Engineer: What surface does this nanobody cover on its target, a TfoX family protein from Gammaproteobacteria?

Analyst: A largely hydrophobic patch where helices meet strands, with acidic residues along one edge. Structures and binding outcomes here are all computed, not measured.

Engineer: The target sequence is MQQAGDVSARAMFGGYGLYFHDLQHGKIMFALVANDILYFKTDSGNRPDFERRDLPAFSYRNKDKTYNMSYHRAPEEVFDDPDEMQQWVNSALGAALRAKKTGRRDQQ

The starting nanobody is QVQLVESGGGLVQPGGSLRLSCAASGFILLFAGIGWYRQAPGKQRELVARFRTRRKPTYADSVKGRFTISGDNAKNTVYLQMNSLKPEDTAVYYCNAAVYSFSGPITRVDYWGQGTQVTVSS

Predicted structure:
Amino acid sequence: MQQAGDVSARAMFGGYGLYFHDLQHGKIMFALVANDILYFKTDSGNRPDFERRDLPAFSYRNKDKTYNMSYHRAPEEVFDDPDEMQQWVNSALGAALRAKKTGRRDQQ
Amino acid sequence: QVQLVESGGGLVQPGGSLRLSCAASGFILLFAGIGWYRQAPGKQRELVARFRTRRKPTYADSVKGRFTISGDNAKNTVYLQMNSLKPEDTAVYYCNAAVYSFSGPITRVDYWGQGTQVTVSS
């Protein structure tokens, strides 16, 4: 696992996932990069912000089916402005934390 | 750590062409952009061409229409094709990569290559 500051990367889906390392909640996947496109984690809380901008969900094909995941393409502005990157990363972390708290327990 | 290695400089006559390459190595979590700067003797370093993620390339006015920046993701390499070269293009050309840092607040960090000399002289 590669790590740069508070974020690390792990290979997946023909690309890599980005994980934030939080002292209280551990390792949290908040984004993925596939085919050189950055996607942020979404849930019902933040998805409208993405849909309003027509930012498509990440999808992949397995055999003859298409699978959509709860990750949406990042707006291009994040690559122009680190403050925009921070705000959208924070939105993705919020969605990822909510999924962790309501979904599954981590192994101890 | 990120390393950038430029190549392709040299001596060329006016009107000639050169192709510069910038190979990136090391761990890069997320790119913000990569490009070329140049510095002529007695002058400040200036932007020549910049390839920003998901944006069209930008060019200095003095090179527009003559220079083209491009990339080869398979080789982690960015190129600068320089056509119709003029004596005013004589400079050391530097590759620059901007990458995101996630240590604390998100920032962009610049990495620079050592430079490659381009000399346009008859």

Numbering is sequential along each chain, not by an antibody scheme. Replacements are always in the nanobody, and the residues they contact are the target's. Should I prioritize Ala32Tyr with Arg108Trp?

Analyst: No, predicted binding falls sharply. In CDR1, Ala32 only grazes Phe79. In CDR3, Arg108 hydrogen-bonds to the backbone of Phe79 and Asp80 and rests on Pro82. With both aromatics, no reliable complex emerges, and either could be responsible.

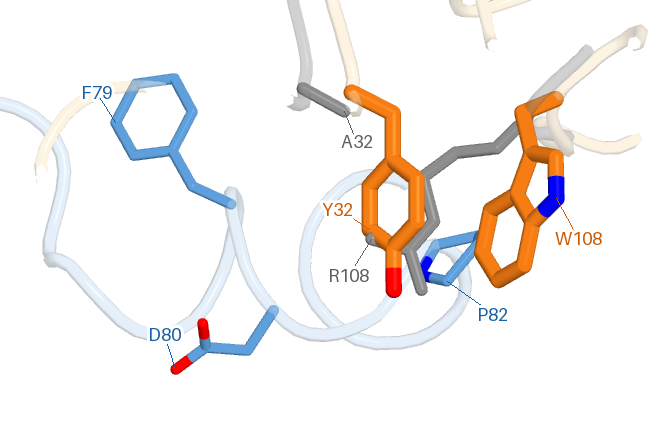
Ala32Tyr and Arg108Trp near target Phe79, Asp80 and Pro82, with old side chains gray, new ones orange and target residues blue. In every panel, a dashed line is a polar contact in that particular model; the text goes by what most predictions agree on, which may be fewer bonds.

Engineer: Would you expect Phe102Ala to destabilise the complex?

Analyst: Yes, severely. Phe102 in CDR3 lies against Val7, on a target strand. With alanine the docking becomes uncertain, probably because a methyl group cannot cover that hydrophobic spot.

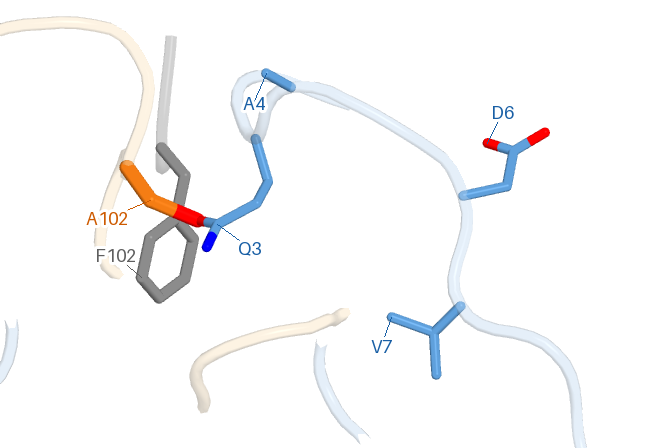
Phe102Ala near target Ala4, Asp6 and Val7.

Engineer: Which direction does binding move with Tyr100Ala?

Analyst: Steeply downward, in the prediction. Tyr100 in CDR3 hydrogen-bonds to the backbone of Val78 and Phe79 while its ring meets Phe79, Pro82 and Met85. Alanine offers neither ring nor hydroxyl, and no dependable pose remains.

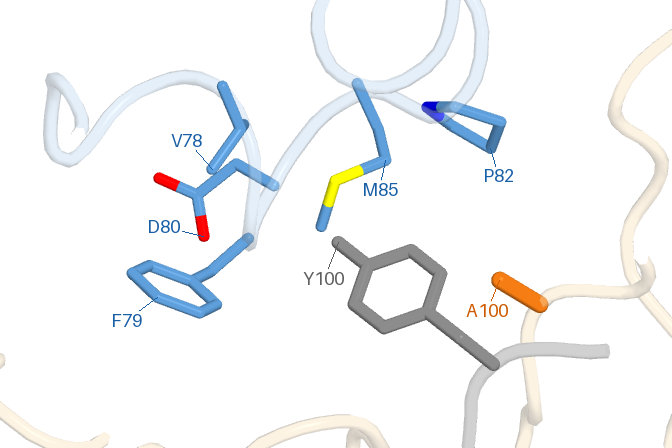
Tyr100Ala near target Val78, Phe79, Pro82 and Met85.

Engineer: Should I prioritize Phe102Ile with Ile106Thr?

Analyst: No, predicted binding falls. Besides the Phe102 contact with Val7, this alters CDR3's hold on a target helix, where Ile106 touches Met85, Gln86 and Val89 and makes a backbone hydrogen bond to Gln86. Polar threonine may suit that surface less, but the pose is unresolved and the two effects are entangled.

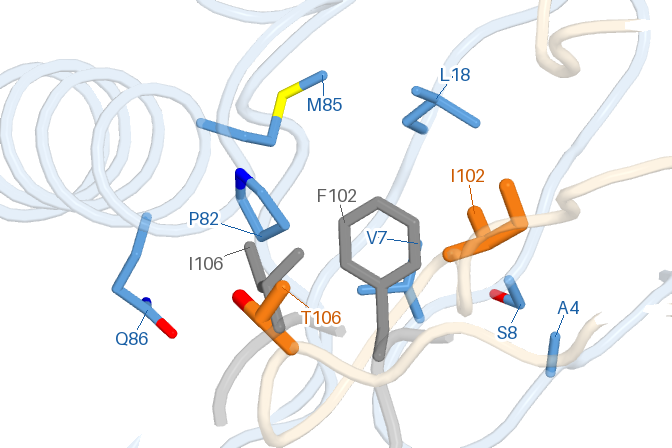
Phe102Ile and Ile106Thr, laid onto the earlier pose, near target Val7, Met85 and Gln86.

Engineer: Would you expect Phe102Asp to destabilise the complex?

Analyst: Yes, greatly, and the model finds no convincing arrangement. Putting a carboxylate where the ring meets Val7 would cost both hydrophobic contact and the charge's hydration.

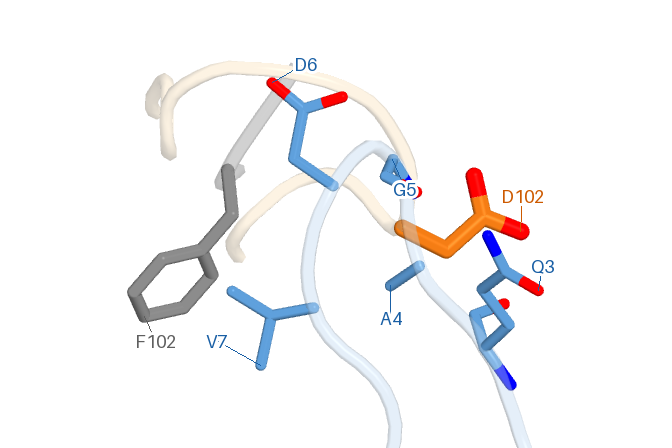
Phe102Asp, laid onto the earlier pose, near target Asp6 and Val7.

Engineer: Which way does binding move with Ile106Trp and Thr107Ile?

Analyst: Far downward in the model, with no trustworthy pose. Ile106 fits against Met85, Gln86 and Val89, whereas Thr107 just brushes Pro82. Tryptophan may be too bulky for that site, though this pair cannot establish it.

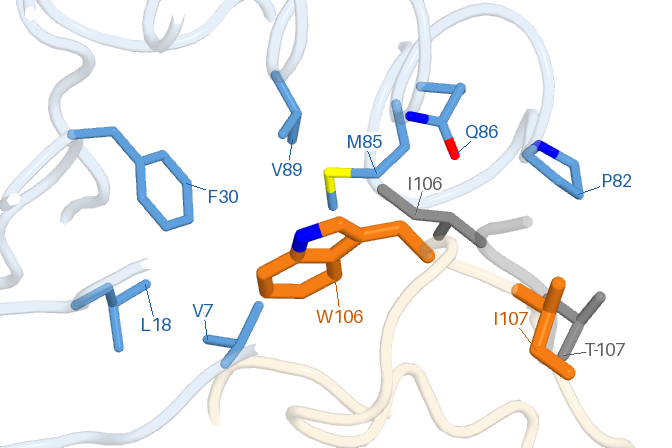
Ile106Trp and Thr107Ile near target Pro82, Met85, Gln86 and Val89.

Engineer: Is Ser103Thr worth prioritizing?

Analyst: Not particularly; predicted binding is about the same. Either residue at this CDR3 position only skims Asp6, so the extra methyl seems to have little to do.

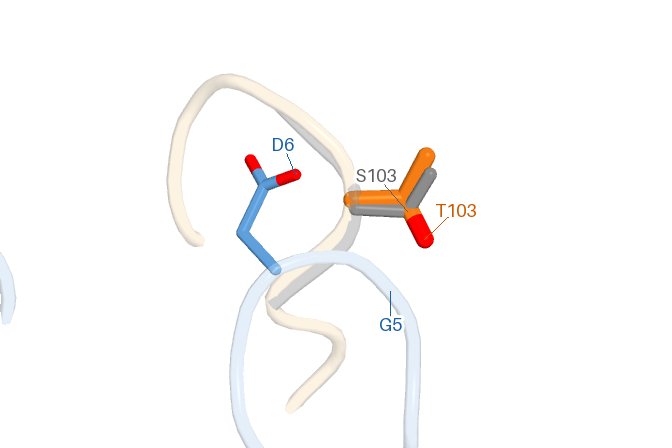
Ser103Thr near target Gly5 and Asp6.

Engineer: Would you expect Ile106Phe to destabilise the complex?

Analyst: Yes, it is likely destabilised. The ring keeps Met85 and reaches Val7, but gives up Val89 and Gln86, hydrogen bond included. The nanobody shifts: CDR2 gains packing, while in CDR1 Leu29 loses Val7 and Tyr16, and Leu30 loses Met85. The ring apparently fits only by moving the binder.

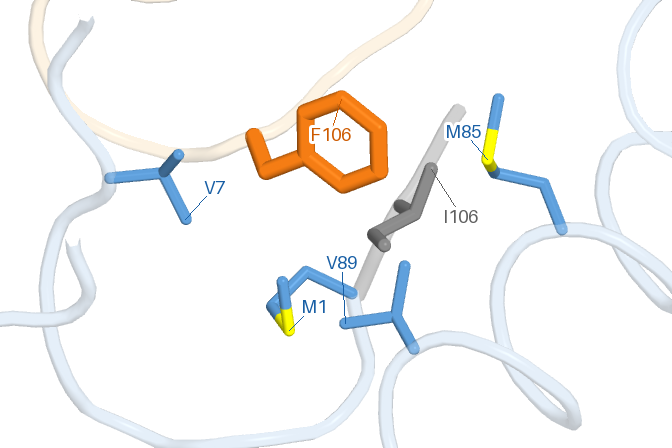
Ile106Phe, with the old binder laid onto the new pose, near target Val7, Met85 and Val89.

Engineer: Where does binding go with Phe102Ile alone?

Analyst: Sharply downward, as predicted, leaving the pose in doubt. Hydrophobicity is evidently insufficient; the short, branched chain may not reach Val7 as the ring does. Why the earlier pairing with Ile106Thr fares less badly is unclear.

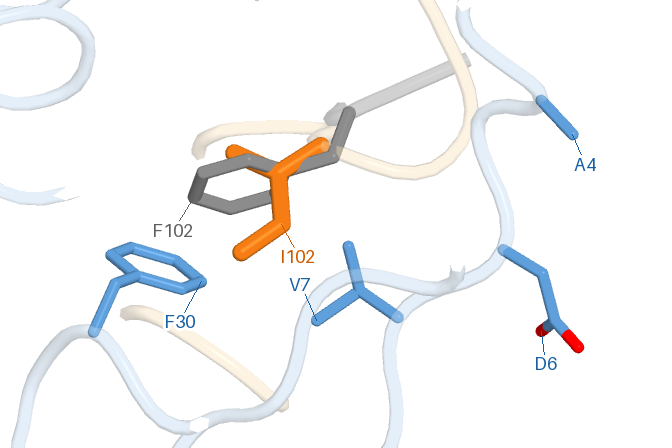
Phe102Ile near target Ala4, Asp6 and Val7.

Engineer: Should I prioritize Arg55His?

Analyst: No particular reason; predicted binding hardly changes. Arg55 in CDR2 forms salt bridges with Glu76 and Asp80, while histidine scarcely reaches Glu76. CDR1 also rearranges, trading those same Leu29 and Leu30 contacts for Leu30 on Val33 and Phe31 on Leu18 and Leu38. Either that compensates or the bridges contribute little.

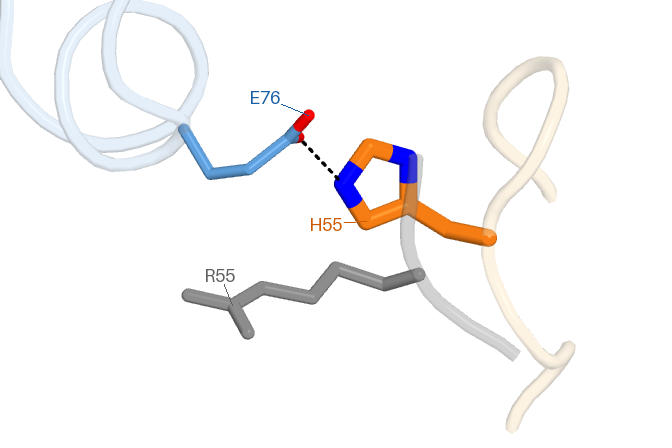
Arg55His, with the old binder laid onto the new pose, near target Glu76.

Engineer: Would you expect Phe102Met to destabilise the complex?

Analyst: No, stability likely stays about the same. Methionine retains Val7 and adds Met85, while binder Leu30 picks up Leu18. This position seems to need a long hydrophobic side chain, aromatic or not.

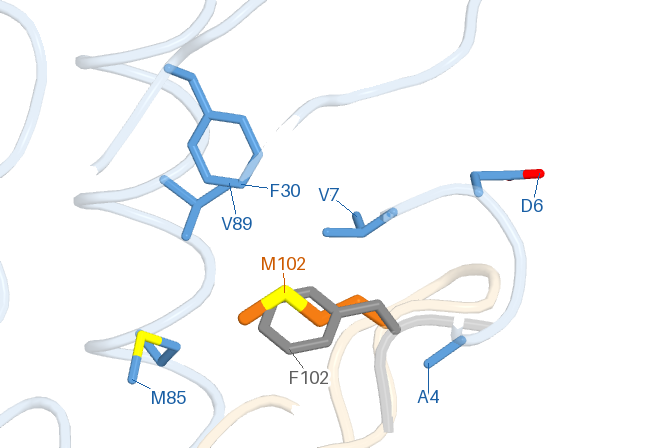
Phe102Met near target Val7, Met85 and Val89.

Engineer: Which direction does binding move with Leu30Asn and Thr53Asn?

Analyst: Downward, by prediction. Leu30 leans on Met85, but Asn30 finds no lasting partner. In CDR2, position 53 moves from Phe79 to Asp36. Binder Phe31 gains Val33, Leu38 and Phe79 as Leu29 loses Val7 and Tyr16. Amides may suit this nonpolar area poorly, though neither replacement is isolated.

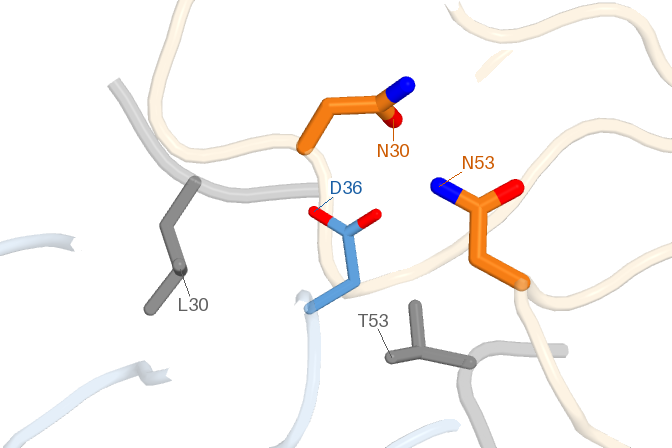
Leu30Asn and Thr53Asn, with the old binder laid onto the new pose, near target Asp36.

Engineer: Should I prioritize Ala98Gly?

Analyst: Yes, predicted binding rises, so it replaces the starting sequence as the best design so far. Neither residue at this CDR3 base position holds a target contact. CDR1 resettles, with Leu30 leaving Met85 for Val33, Phe31 gaining Leu18 and Phe79, and Leu29 releasing Val7 and Tyr16. Removing the methyl may give the loops room, but similar rearrangements bring no gain in earlier variants, so contacts alone don't explain it.

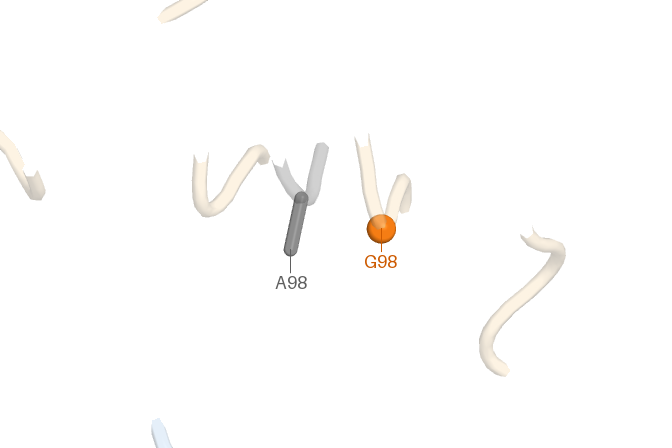
Ala98Gly, with no target residue close enough to be drawn.

Engineer: On that background, would you expect Ile28Pro with Ile106Val to destabilise the complex?

Analyst: No, it is likely stabilised, and both replacements carry forward. Ile28 in CDR1 contacts Gln2 and Gln3, whereas proline lightly touches Tyr16 and may stiffen the loop. Val106 lets go of Val89 but keeps Pro82, Met85 and Gln86, including the hydrogen bond. Binder Phe31 exchanges Leu18 for Tyr16 and Val33, and Leu30 takes over Asp36 from Thr53. This variant cannot apportion the credit.

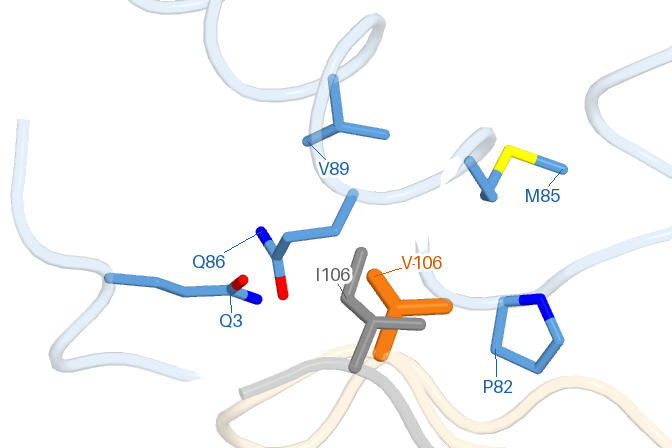
Ile106Val near target Pro82, Met85, Gln86 and Val89.

Engineer: Which way does binding move with Leu30Tyr?

Analyst: A long way downward, the model suggests. Leu30 now nestles among Val33, Asp36 and Phe79. Tyrosine yields no credible complex, perhaps because its rigid ring and hydroxyl cannot fit there.

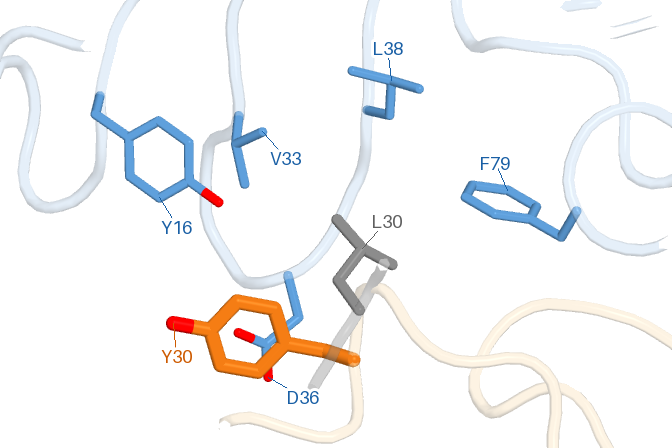
Leu30Tyr near target Val33, Asp36 and Phe79.

Engineer: Should I prioritize Thr107Arg?

Analyst: Yes, predicted binding rises, making this the best design so far. Arginine, like threonine, only grazes Pro82, but its neighbour Arg108 regains a hydrogen bond to the Phe79 backbone. The benefit may come from loop positioning or from positive charge near an acidic surface.

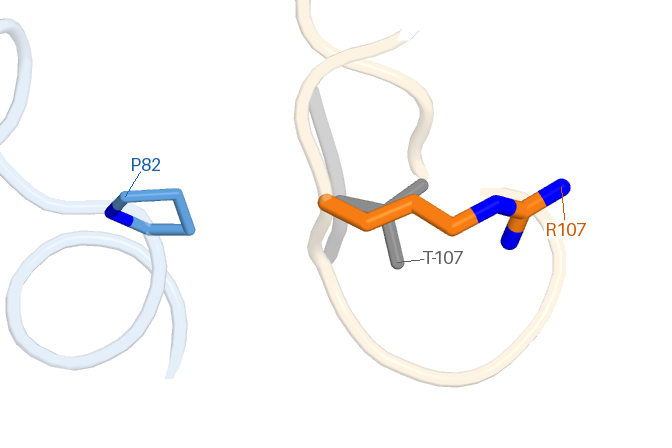
Thr107Arg near target Pro82.

Engineer: Would you expect reverting with Val106Ile to destabilise the complex?

Analyst: Yes, it is likely destabilised. Isoleucine recovers Val89 and keeps valine's other contacts, so the contacts don't account for the drop. Still, this isolates position 106: valine is favored in this background.

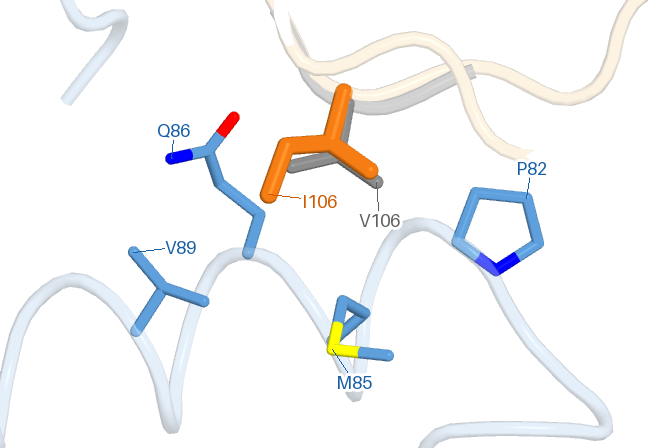
Val106Ile near target Pro82, Met85, Gln86 and Val89.

Engineer: Which direction does binding move with Gly26Ser?

Analyst: Strongly downward, in the prediction. Gly26, at the start of CDR1, just brushes Gln2, and serine has no consistent contact. The pose shifts, putting binder Leu29 on Val7, Ser8 and Ala9 and pulling Leu30 off Val33, Asp36 and Phe79. Glycine may permit a backbone turn that serine resists.

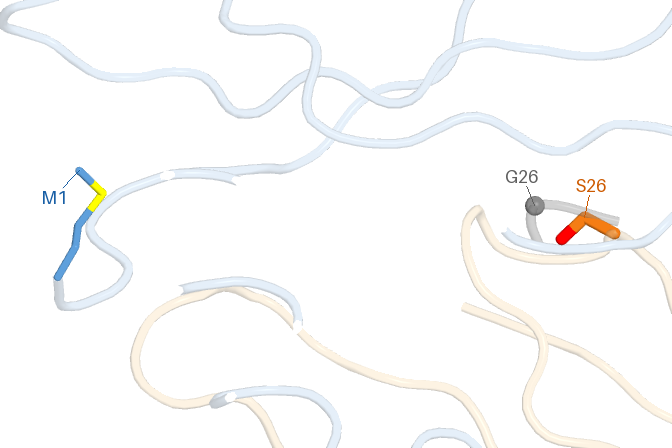
Gly26Ser near target Met1.

Engineer: Should I prioritize Arg52Gly?

Analyst: No, predicted binding drops steeply. Arg52 in CDR2 makes a salt bridge with Asp80 and a hydrogen bond to the Phe79 backbone. Glycine can replace neither and may loosen the loop, and the model cannot place the nanobody reliably.

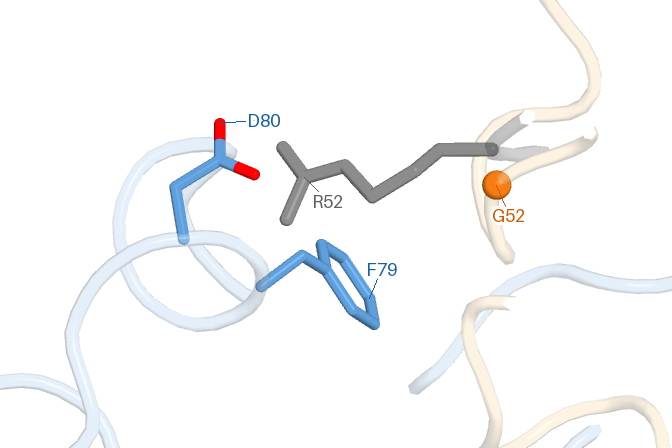
Arg52Gly near target Phe79 and Asp80.

Engineer: Which design comes out best overall?

Analyst: The one combining Ile28Pro, Ala98Gly, Ile106Val and Thr107Arg. It is predicted to bind far better than the start, with a confidently modelled interface.

Its sequence is QVQLVESGGGLVQPGGSLRLSCAASGFPLLFAGIGWYRQAPGKQRELVARFRTRRKPTYADSVKGRFTISGDNAKNTVYLQMNSLKPEDTAVYYCNAGVYSFSGPVRRVDYWGQGTQVTVSS

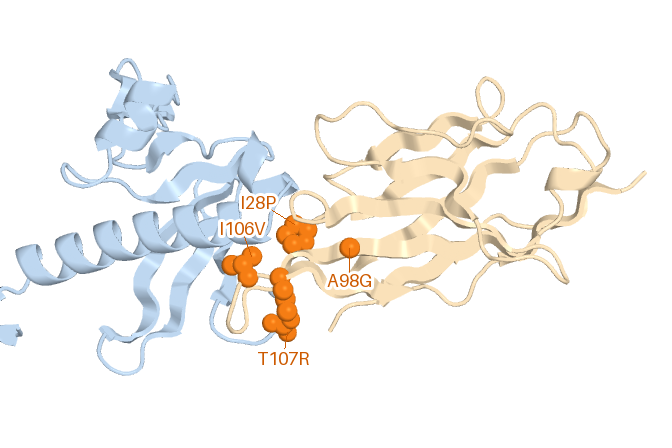
The whole final complex, with the target pale blue, the binder pale orange and side chains that differ from the start as orange spheres.

Engineer: So what does this target want from a binder?

Analyst: The predictions favor hydrophobic coverage with polar anchors beside it. In CDR3, that means Tyr100 packing around target Phe79 and bonding to the backbone there, phenylalanine or methionine at 102 against Val7 and Met85, and compact valine at 106 on Pro82, Met85 and Gln86. In CDR1, Leu30 and Phe31 cover Val33 and Phe79, with Pro28 on Tyr16.

At the acidic edge, they favor Arg52 against Asp80, with Arg108 bonding to the Phe79 backbone; Arg55 appears more replaceable. Glycine at 26 and 98 and arginine at 107 seem to help indirectly.

They disfavor stripping the side chains at 52 or 100, short or branched residues at 102, serine at 26, and aromatic rings at 30 or 106. Extra contacts alone do not guarantee better predicted binding.